The binder covers a strand of the target, the long loop that follows it, and a neighboring helical patch, a surface that mixes charged and hydrophobic side chains with exposed backbone. The target is a Cro/CI family transcriptional regulator from Eikenella, possibly a single domain of it.

Target sequence: MEKVPLLEYARKNGQYRTAKDLKISQGAVSKAISSGRNIFVYHKNGKLFAEEIRAFPVARHERREVG

The binder is an antibody Fv, numbered sequentially along each chain, and it starts as: VH: QVQLPESGPRLVKPSETLSLTCSVSGESIGTSHASFTWIRQHPGKGLEWIGNIDRNGSTNYSPSLKTRLTISIDTSKNQFYLRLNSATAADTAVYYCARFSNRRPIATGEFHRKAVWGQGTTVTVSS VL: DIVMTQSPLSLPVTPGEPASISCRSSQSLLDSDGDNYLDWYLQKPGQSPQLLIYLASNRASGVPDRFSGSGSGTYFTLKISRVEAEDVGVYYCMQSLQAPVTFGQGTKVEIK

A model of the two together, with the target as the first chain:
Amino acid sequence: MEKVPLLEYARKNGQYRTAKDLKISQGAVSKAISSGRNIFVYHKNGKLFAEEIRAFPVARHERREVG
Amino acid sequence: QVQLPESGPRLVKPSETLSLTCSVSGESIGTSHASFTWIRQHPGKGLEWIGNIDRNGSTNYSPSLKTRLTISIDTSKNQFYLRLNSATAADTAVYYCARFSNRRPIATGEFHRKAVWGQGTTVTVSS
Amino acid sequence: DIVMTQSPLSLPVTPGEPASISCRSSQSLLDSDGDNYLDWYLQKPGQSPQLLIYLASNRASGVPDRFSGSGSGTYFTLKISRVEAEDVGVYYCMQSLQAPVTFGQGTKVEIK
Repeated sequence: MEKVPLLEYARKNGQYRTAKDLKISQGAVSKAISSGRNIFVYHKNGKLFAEEIRAFPVARHERREVG
Repeated sequence: QVQLPESGPRLVKPSETLSLTCSVSGESIGTSHASFTWIRQHPGKGLEWIGNIDRNGSTNYSPSLKTRLTISIDTSKNQFYLRLNSATAADTAVYYCARFSNRRPIATGEFHRKAVWGQGTTVTVSS
Repeated sequence: DIVMTQSPLSLPVTPGEPASISCRSSQSLLDSDGDNYLDWYLQKPGQSPQLLIYLASNRASGVPDRFSGSGSGTYFTLKISRVEAEDVGVYYCMQSLQAPVTFGQGTKVEIK
């Protein structure tokens, strides 16, 4: 399985199964989804992992000026 | 393995445009969440970030170069480009393209923040 | 701009001895996510820079465990527990928290 958005994976599989697969609490899954962050899940060696992908650099300095 | 060879003219005349191509292999830049970046190193000096571009064409530019600088991307050719107008001797440097990504594990597991650099190409601005 | 200041700028070393390089930033590199957006690179003679440490303390793949990074906020340290001849080159810290991305001036490590 390639990398899939966490929200999409949890919608298809349910938060309980997602939490079990990631070996974290359901509350942690819920918080990760609600964070508004760019979080993906992927399989490695038969286990499910989650990572956040962020821009490089994190903040776009020149876009801070709004008239 | 991701590789990023730089190409373009090694000699540029003053006032002309410095143009470089970065050819990416080992991943599709059109589906990558990475930052495609230009960095240069003046003779005997440290590293200077020039700017970056993402798969959607969104850019960040160094303030000191912004008025002369264009970075562009062609996902169909798997390439991104540097154009620096009105070149001067001060633009003489080794130019690197690089690929950076910020990834952070949320659940237990290995997270590898990838940074891959090209081999660099020397560009001399001289009459 | 976030200014990155390395110390020392020149570090002659004896193989087998420890070495330490510091990096200060003019602003905190700690993001709200709890990560410090500070990386360390080594540029060996005639080569492109290579990543050693990312997010202040994580060794990149293939980097020997004699390299370690520490620090948070505005002060960071790279340590080499026992310097080897292959460790010579110029070490750079880099911040990726905000544009423009900025580097320290470099620390030249050489055998004395």

Every structure and outcome here comes from computation, and none has been measured in the laboratory.

What's the binding verdict on heavy-chain Ile106Thr? Weaker binding is predicted, so the starting design remains the current lead. In CDR-H3, Ile106 packs against target Ile39, Ala50, Glu51 and Glu52 and shares a backbone hydrogen bond with Ala50. With threonine, no reliable bound arrangement emerges, suggesting that this spot needs a larger, greasier side chain.

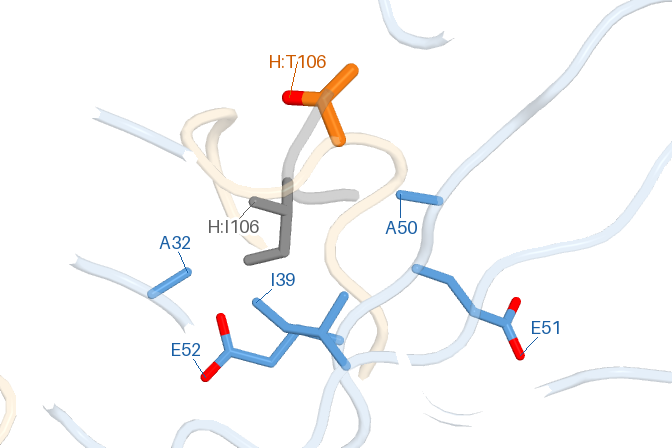
Heavy-chain Ile106Thr, old side chain in gray and new in orange, with target Ala32, Ile39, Ala50, Glu51 and Glu52 in blue. The close-ups each come from a single predicted structure, whose polar contacts are dashed; a bond that most other predictions lack is treated as absent in the text.

Could heavy-chain Phe100Val/Asn102Tyr with light-chain Ala99His weaken the interaction? Yes, it likely does. In the current lead, heavy-chain Phe100 rests on target Phe56, heavy-chain Asn102 hydrogen-bonds to the backbone of target Arg54 and Ala55, and light-chain Ala99 to that of target Ala59. The new design cannot be placed with confidence. Losing an aromatic partner for Phe56 may matter, but no swap is isolated.

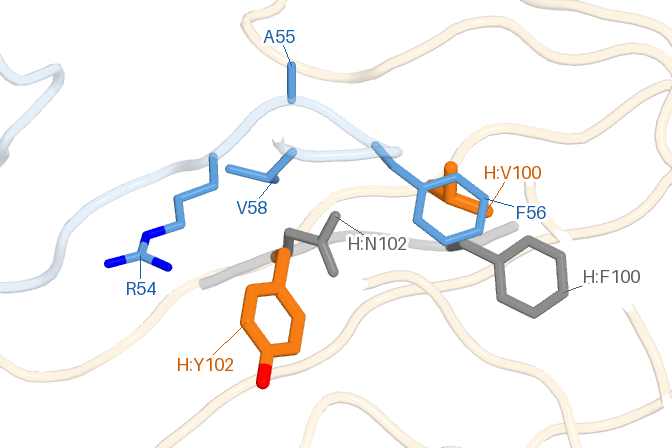
Heavy-chain Asn102Tyr/Phe100Val beside target Arg54, Ala55, Phe56 and Val58.

Will the target be bound less tightly after heavy-chain Ile106Leu with light-chain Tyr37Ile? No, more tightly by prediction, and this becomes the current lead. Leucine keeps the backbone bond and packing with target Ala50 but gives up Ile39, Glu51 and Glu52. Light-chain Ile37, in CDR-L1, meets target Val58 as tyrosine did. Both positions stay hydrophobic, though the contacts do not explain the gain.

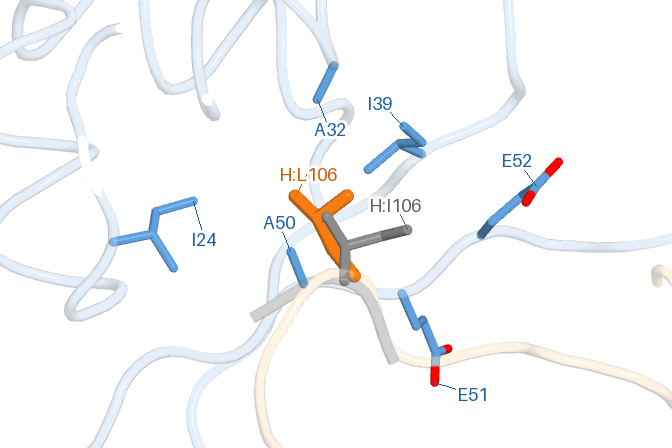
Heavy-chain Ile106Leu among target Ile24, Ala32, Ile39, Ala50, Glu51 and Glu52.

Keep or cut light-chain Asp33Glu/Ser96Val? Cut; predicted binding worsens. Asp33 in CDR-L1 forms salt bridges with target Arg37 and Arg54, whereas the longer glutamate holds only Arg37. Val96 in CDR-L3 preserves serine's contacts with target Phe56, Pro57 and Val58, so the missing bridge is a plausible cause.

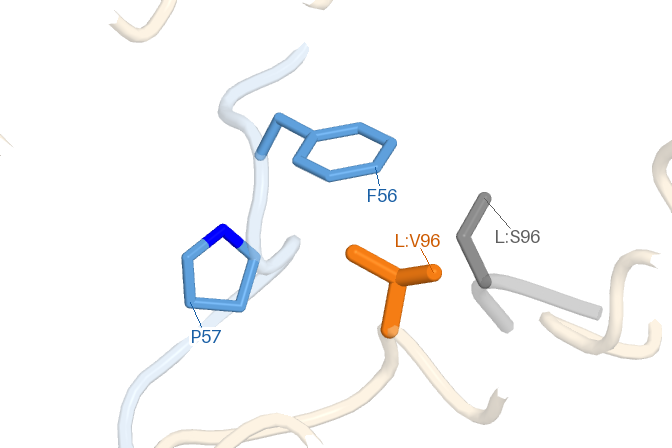
Light-chain Ser96Val next to target Phe56 and Pro57.

What is the expected outcome of heavy-chain Arg113Gly with light-chain Asp33Ser/Ser96Pro? Probably much diminished binding, and no dependable complex forms in the model. Glycine removes a side chain that lay against target Phe56, and serine removes the charge paired with target Arg37 and Arg54. Proline may distort the backbone that bonded to target Val58. Any of these could contribute.

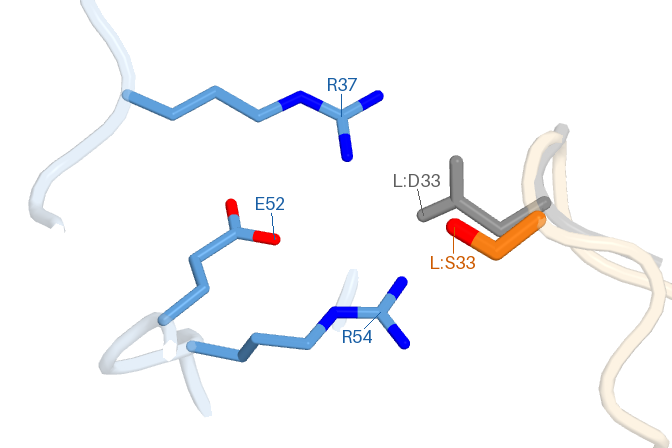
Light-chain Asp33Ser, overlaid on the earlier design's pose, with target Arg37, Glu52 and Arg54.

How does the verdict fall on heavy-chain Tyr61Trp with light-chain Leu97Gly? Unfavorably, with weaker predicted binding. Heavy-chain position 61 has no lasting target contact either way. Light-chain Leu97 makes backbone hydrogen bonds with target Val58 and Ala59, while glycine only grazes Val58. Its flexibility may loosen CDR-L3.

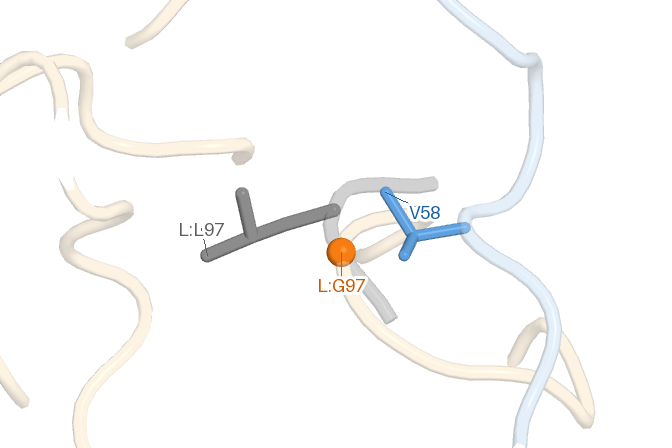
Light-chain Leu97Gly near target Val58.

Could heavy-chain Pro105Asp weaken the interaction? Unlikely; it should strengthen it, and it joins the current lead. Proline and aspartate both merely brush the target around Ala50 and Glu51. However, heavy-chain Leu106 now packs on target Ile24, and heavy-chain Arg104 no longer sits close to the like-charged target Arg37. Replacing proline may let CDR-H3 settle better.

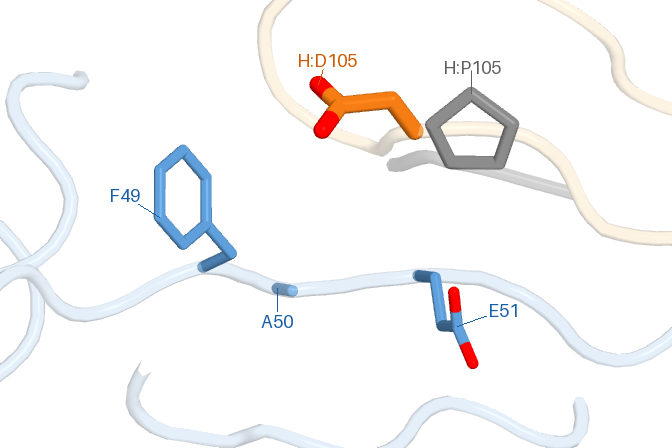
Heavy-chain Pro105Asp alongside target Phe49, Ala50 and Glu51.

Will the target be held less tightly after light-chain Gln98Trp? No, about equally in the prediction, and the swap is not carried forward. Glutamine skims target Pro57 and Ala59, while tryptophan lies against Ala59, Arg60 and His61. Extra contact this far along the target's loop seems to add little.

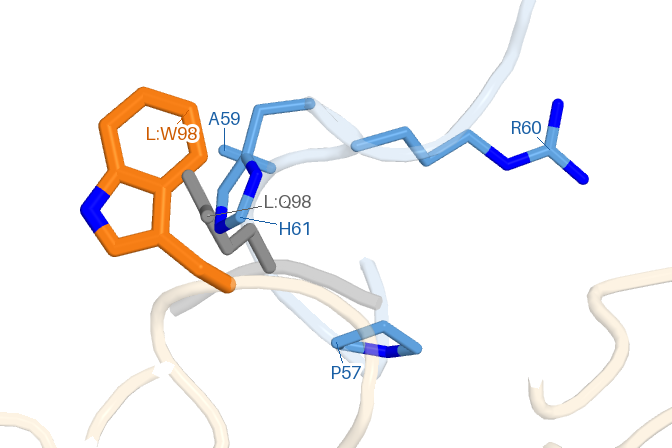
Light-chain Gln98Trp with target Pro57, Ala59, Arg60 and His61.

What's the call on light-chain Asp35Gln/Ala99Leu? Cut; modelled binding worsens. Leucine packs on target Pro57, which alanine hardly reached, but neutral glutamine forfeits Asp35's salt bridge to target Arg54. Light-chain Asp33 also loses target Arg37, and heavy-chain Asn52 loses its bond to the target Phe56 backbone. These losses may outweigh the new packing.

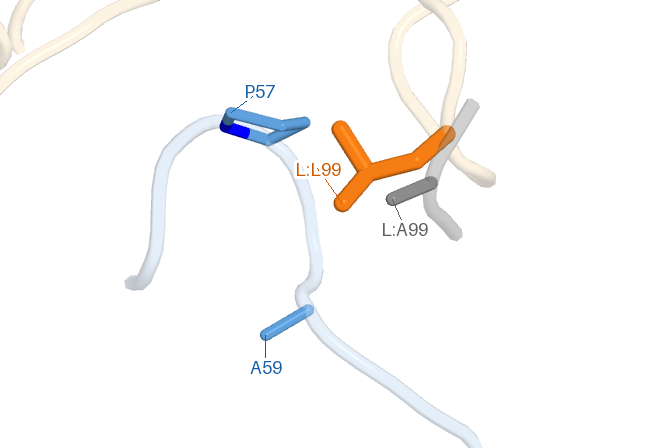
Light-chain Ala99Leu beside target Pro57 and Ala59.

What should we expect from heavy-chain Asn52Leu/Asn60Phe with light-chain Asp33Ile? Probably diminished binding. In CDR-H2, Leu52 trades a hydrogen bond to the target Phe56 backbone for packing, and Phe60 reaches target Arg60 and Glu62. Light-chain Ile33 leans on target Arg54 but cannot form aspartate's salt bridges. Hydrophobic contact seems a poor substitute for these polar pairings.

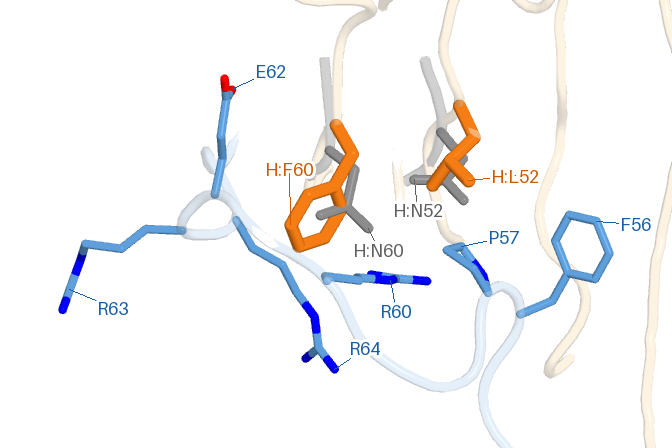
Heavy-chain Asn60Phe/Asn52Leu with target Phe56, Pro57, Arg60, Glu62, Arg63 and Arg64.

What's the binding verdict on heavy-chain Arg104Val/Leu106Asn? Far weaker binding is predicted, with no trustworthy placement on the target. Arg104 pairs backbones with target Glu52, and Leu106 nestles among target Ile24, Ala32 and Ala50. Polar asparagine probably suits that patch badly, echoing threonine, although valine may share the blame.

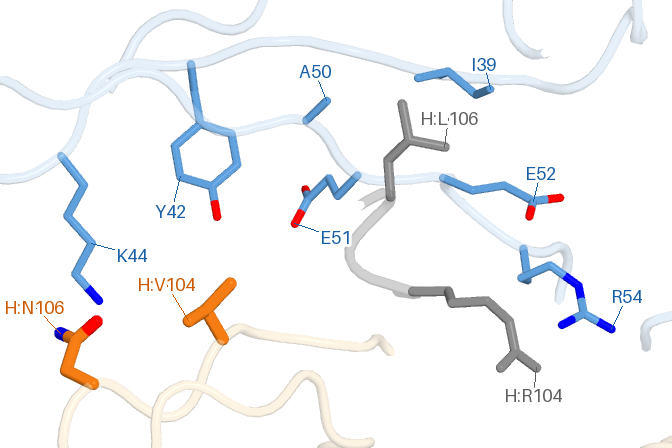
Heavy-chain Leu106Asn/Arg104Val, overlaid on the earlier design's pose, near target Ile39, Ala50, Glu51, Glu52 and Arg54.

Could heavy-chain Asp105Glu with light-chain Asp31Asn/Ile37Phe weaken the interaction? Yes, it probably does. Heavy-chain Glu105 stays at the margin, and light-chain Phe37 keeps the contact with target Val58. Uncharged light-chain Asn31 loses the salt bridge to target Arg54, which makes it the likeliest cause.

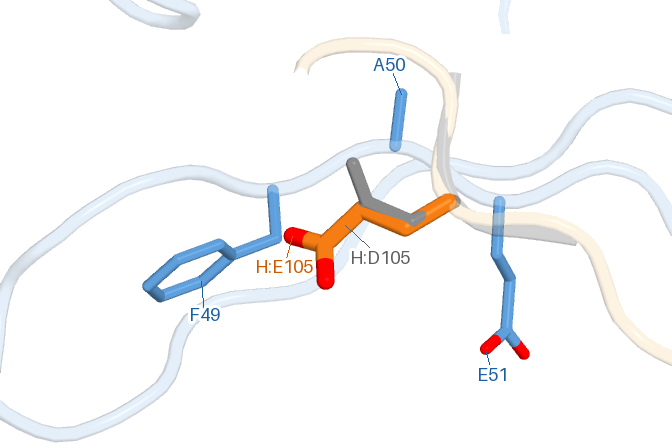
Heavy-chain Asp105Glu next to target Phe49, Ala50 and Glu51.

Will the target be bound less tightly after heavy-chain Asn102Tyr/Arg104Gln with light-chain Asp31Ser? Yes, according to the model. Both heavy-chain positions keep their backbone bonds, Tyr102 adds packing on target Val58, and Gln104 replaces repulsion from target Arg54 with a hydrogen bond. Yet light-chain positions 31 and 35 lose their bridges to Arg54, and light-chain Asp33 loses target Arg37, which may cost more.

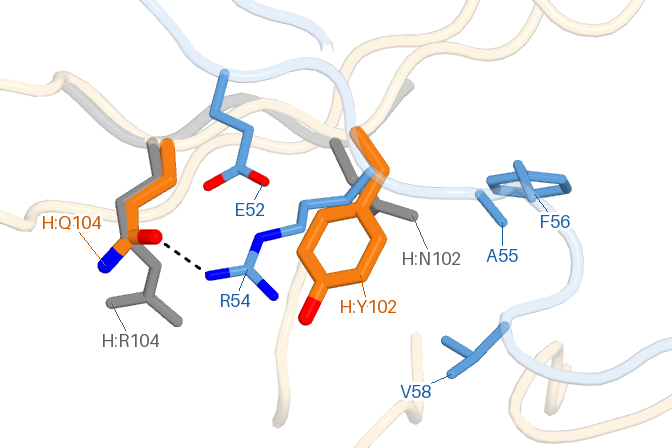
Heavy-chain Asn102Tyr/Arg104Gln with target Glu52, Arg54, Ala55, Phe56 and Val58.

Is heavy-chain Thr37Trp one to keep or cut? Cut; computed binding worsens. Threonine in CDR-H1 scarcely meets target Phe56, while tryptophan presses on Phe56 and Pro57. Meanwhile, heavy-chain Asn52 and light-chain Met94 lose their contacts with Phe56, and light-chain Ser96 loses its bond to target Val58. The large ring seems to crowd an already filled pocket.

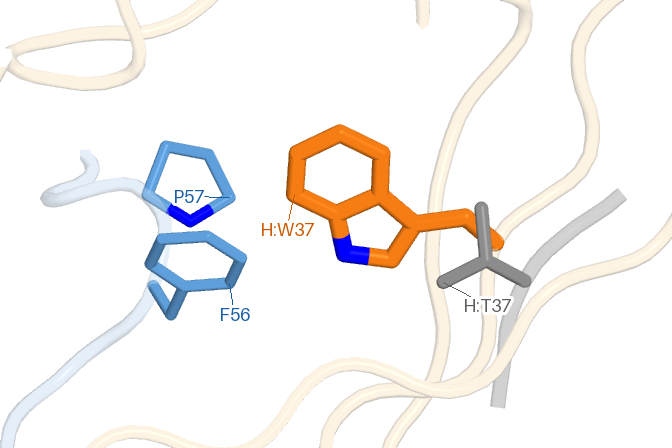
Heavy-chain Thr37Trp against target Phe56 and Pro57.

What is the expected outcome of heavy-chain Asp105Ser/Ala107Arg with light-chain Ile37Phe? Probably improved binding, making this the current lead. Heavy-chain Ser105 remains peripheral, and light-chain Phe37 still meets target Val58. Heavy-chain Arg107 packs along target Lys23 and Ile24, reaching a patch that alanine only brushed. That reach may explain the gain, though no swap is isolated. The gain comes despite light-chain Asp35 losing its bridge to target Arg54.

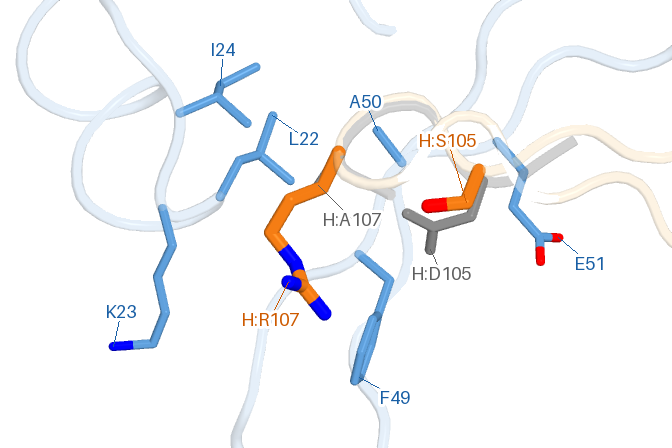
Heavy-chain Ala107Arg/Asp105Ser with target Leu22, Lys23, Ile24, Phe49, Ala50 and Glu51.

What's the verdict on heavy-chain Phe100Tyr with light-chain Ser96Asp? Unfavorable: weaker predicted binding. Both positions still pack on target Phe56, and Asp96 keeps the backbone bond to target Val58 while adding Pro57. The contacts show no clear cause, but a hydroxyl and a charge may be unwelcome in these hydrophobic surroundings.

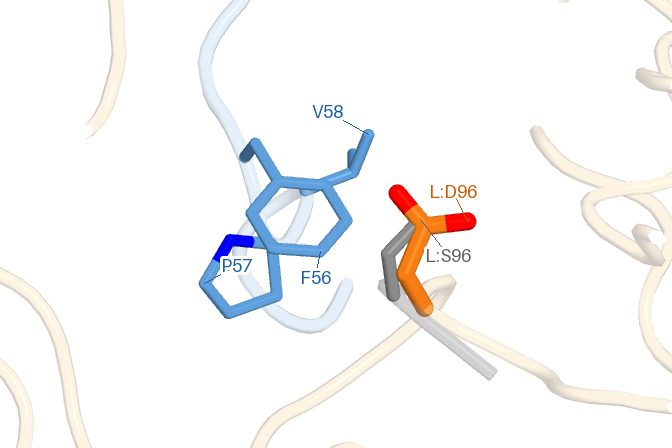
Light-chain Ser96Asp beside target Phe56, Pro57 and Val58.

The best design overall carries heavy-chain Pro105Ser/Ile106Leu/Ala107Arg and light-chain Tyr37Phe. It is predicted to bind far better than the start, with moderate confidence in its interface.

Final sequence: VH: QVQLPESGPRLVKPSETLSLTCSVSGESIGTSHASFTWIRQHPGKGLEWIGNIDRNGSTNYSPSLKTRLTISIDTSKNQFYLRLNSATAADTAVYYCARFSNRRSLRTGEFHRKAVWGQGTTVTVSS VL: DIVMTQSPLSLPVTPGEPASISCRSSQSLLDSDGDNFLDWYLQKPGQSPQLLIYLASNRASGVPDRFSGSGSGTYFTLKISRVEAEDVGVYYCMQSLQAPVTFGQGTKVEIK

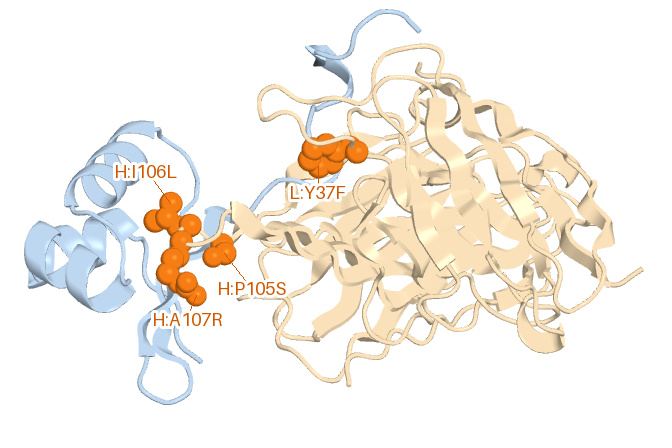
The final complex, target in pale blue and binder in pale orange, with side chains that differ from the start as orange spheres.

The predictions favor a snug pocket around target Phe56, lined by heavy-chain Phe100 and Arg113 and light-chain Met94 and Ser96, with heavy-chain Ser35 and Asn52 bonding to its backbone. They favor CDR-H3 pairing backbones with target Ala50, Glu52 and Arg54, and aspartates at light-chain 31 and 33 facing target Arg54 and Arg37. Heavy-chain 106 does best with a sizable hydrophobic side chain, as, seemingly, does light-chain 37 against target Val58. The best design also has a small non-proline residue at heavy-chain 105 and a long one at 107 reaching target Lys23 and Ile24.

They disfavor polar residues at heavy-chain 106 and tryptophan at heavy-chain 37. On evidence from combined swaps, they also disfavor neutralizing those aspartates, placing glycine or proline in CDR-L3's contact stretch, and trading polar bonds for bulk.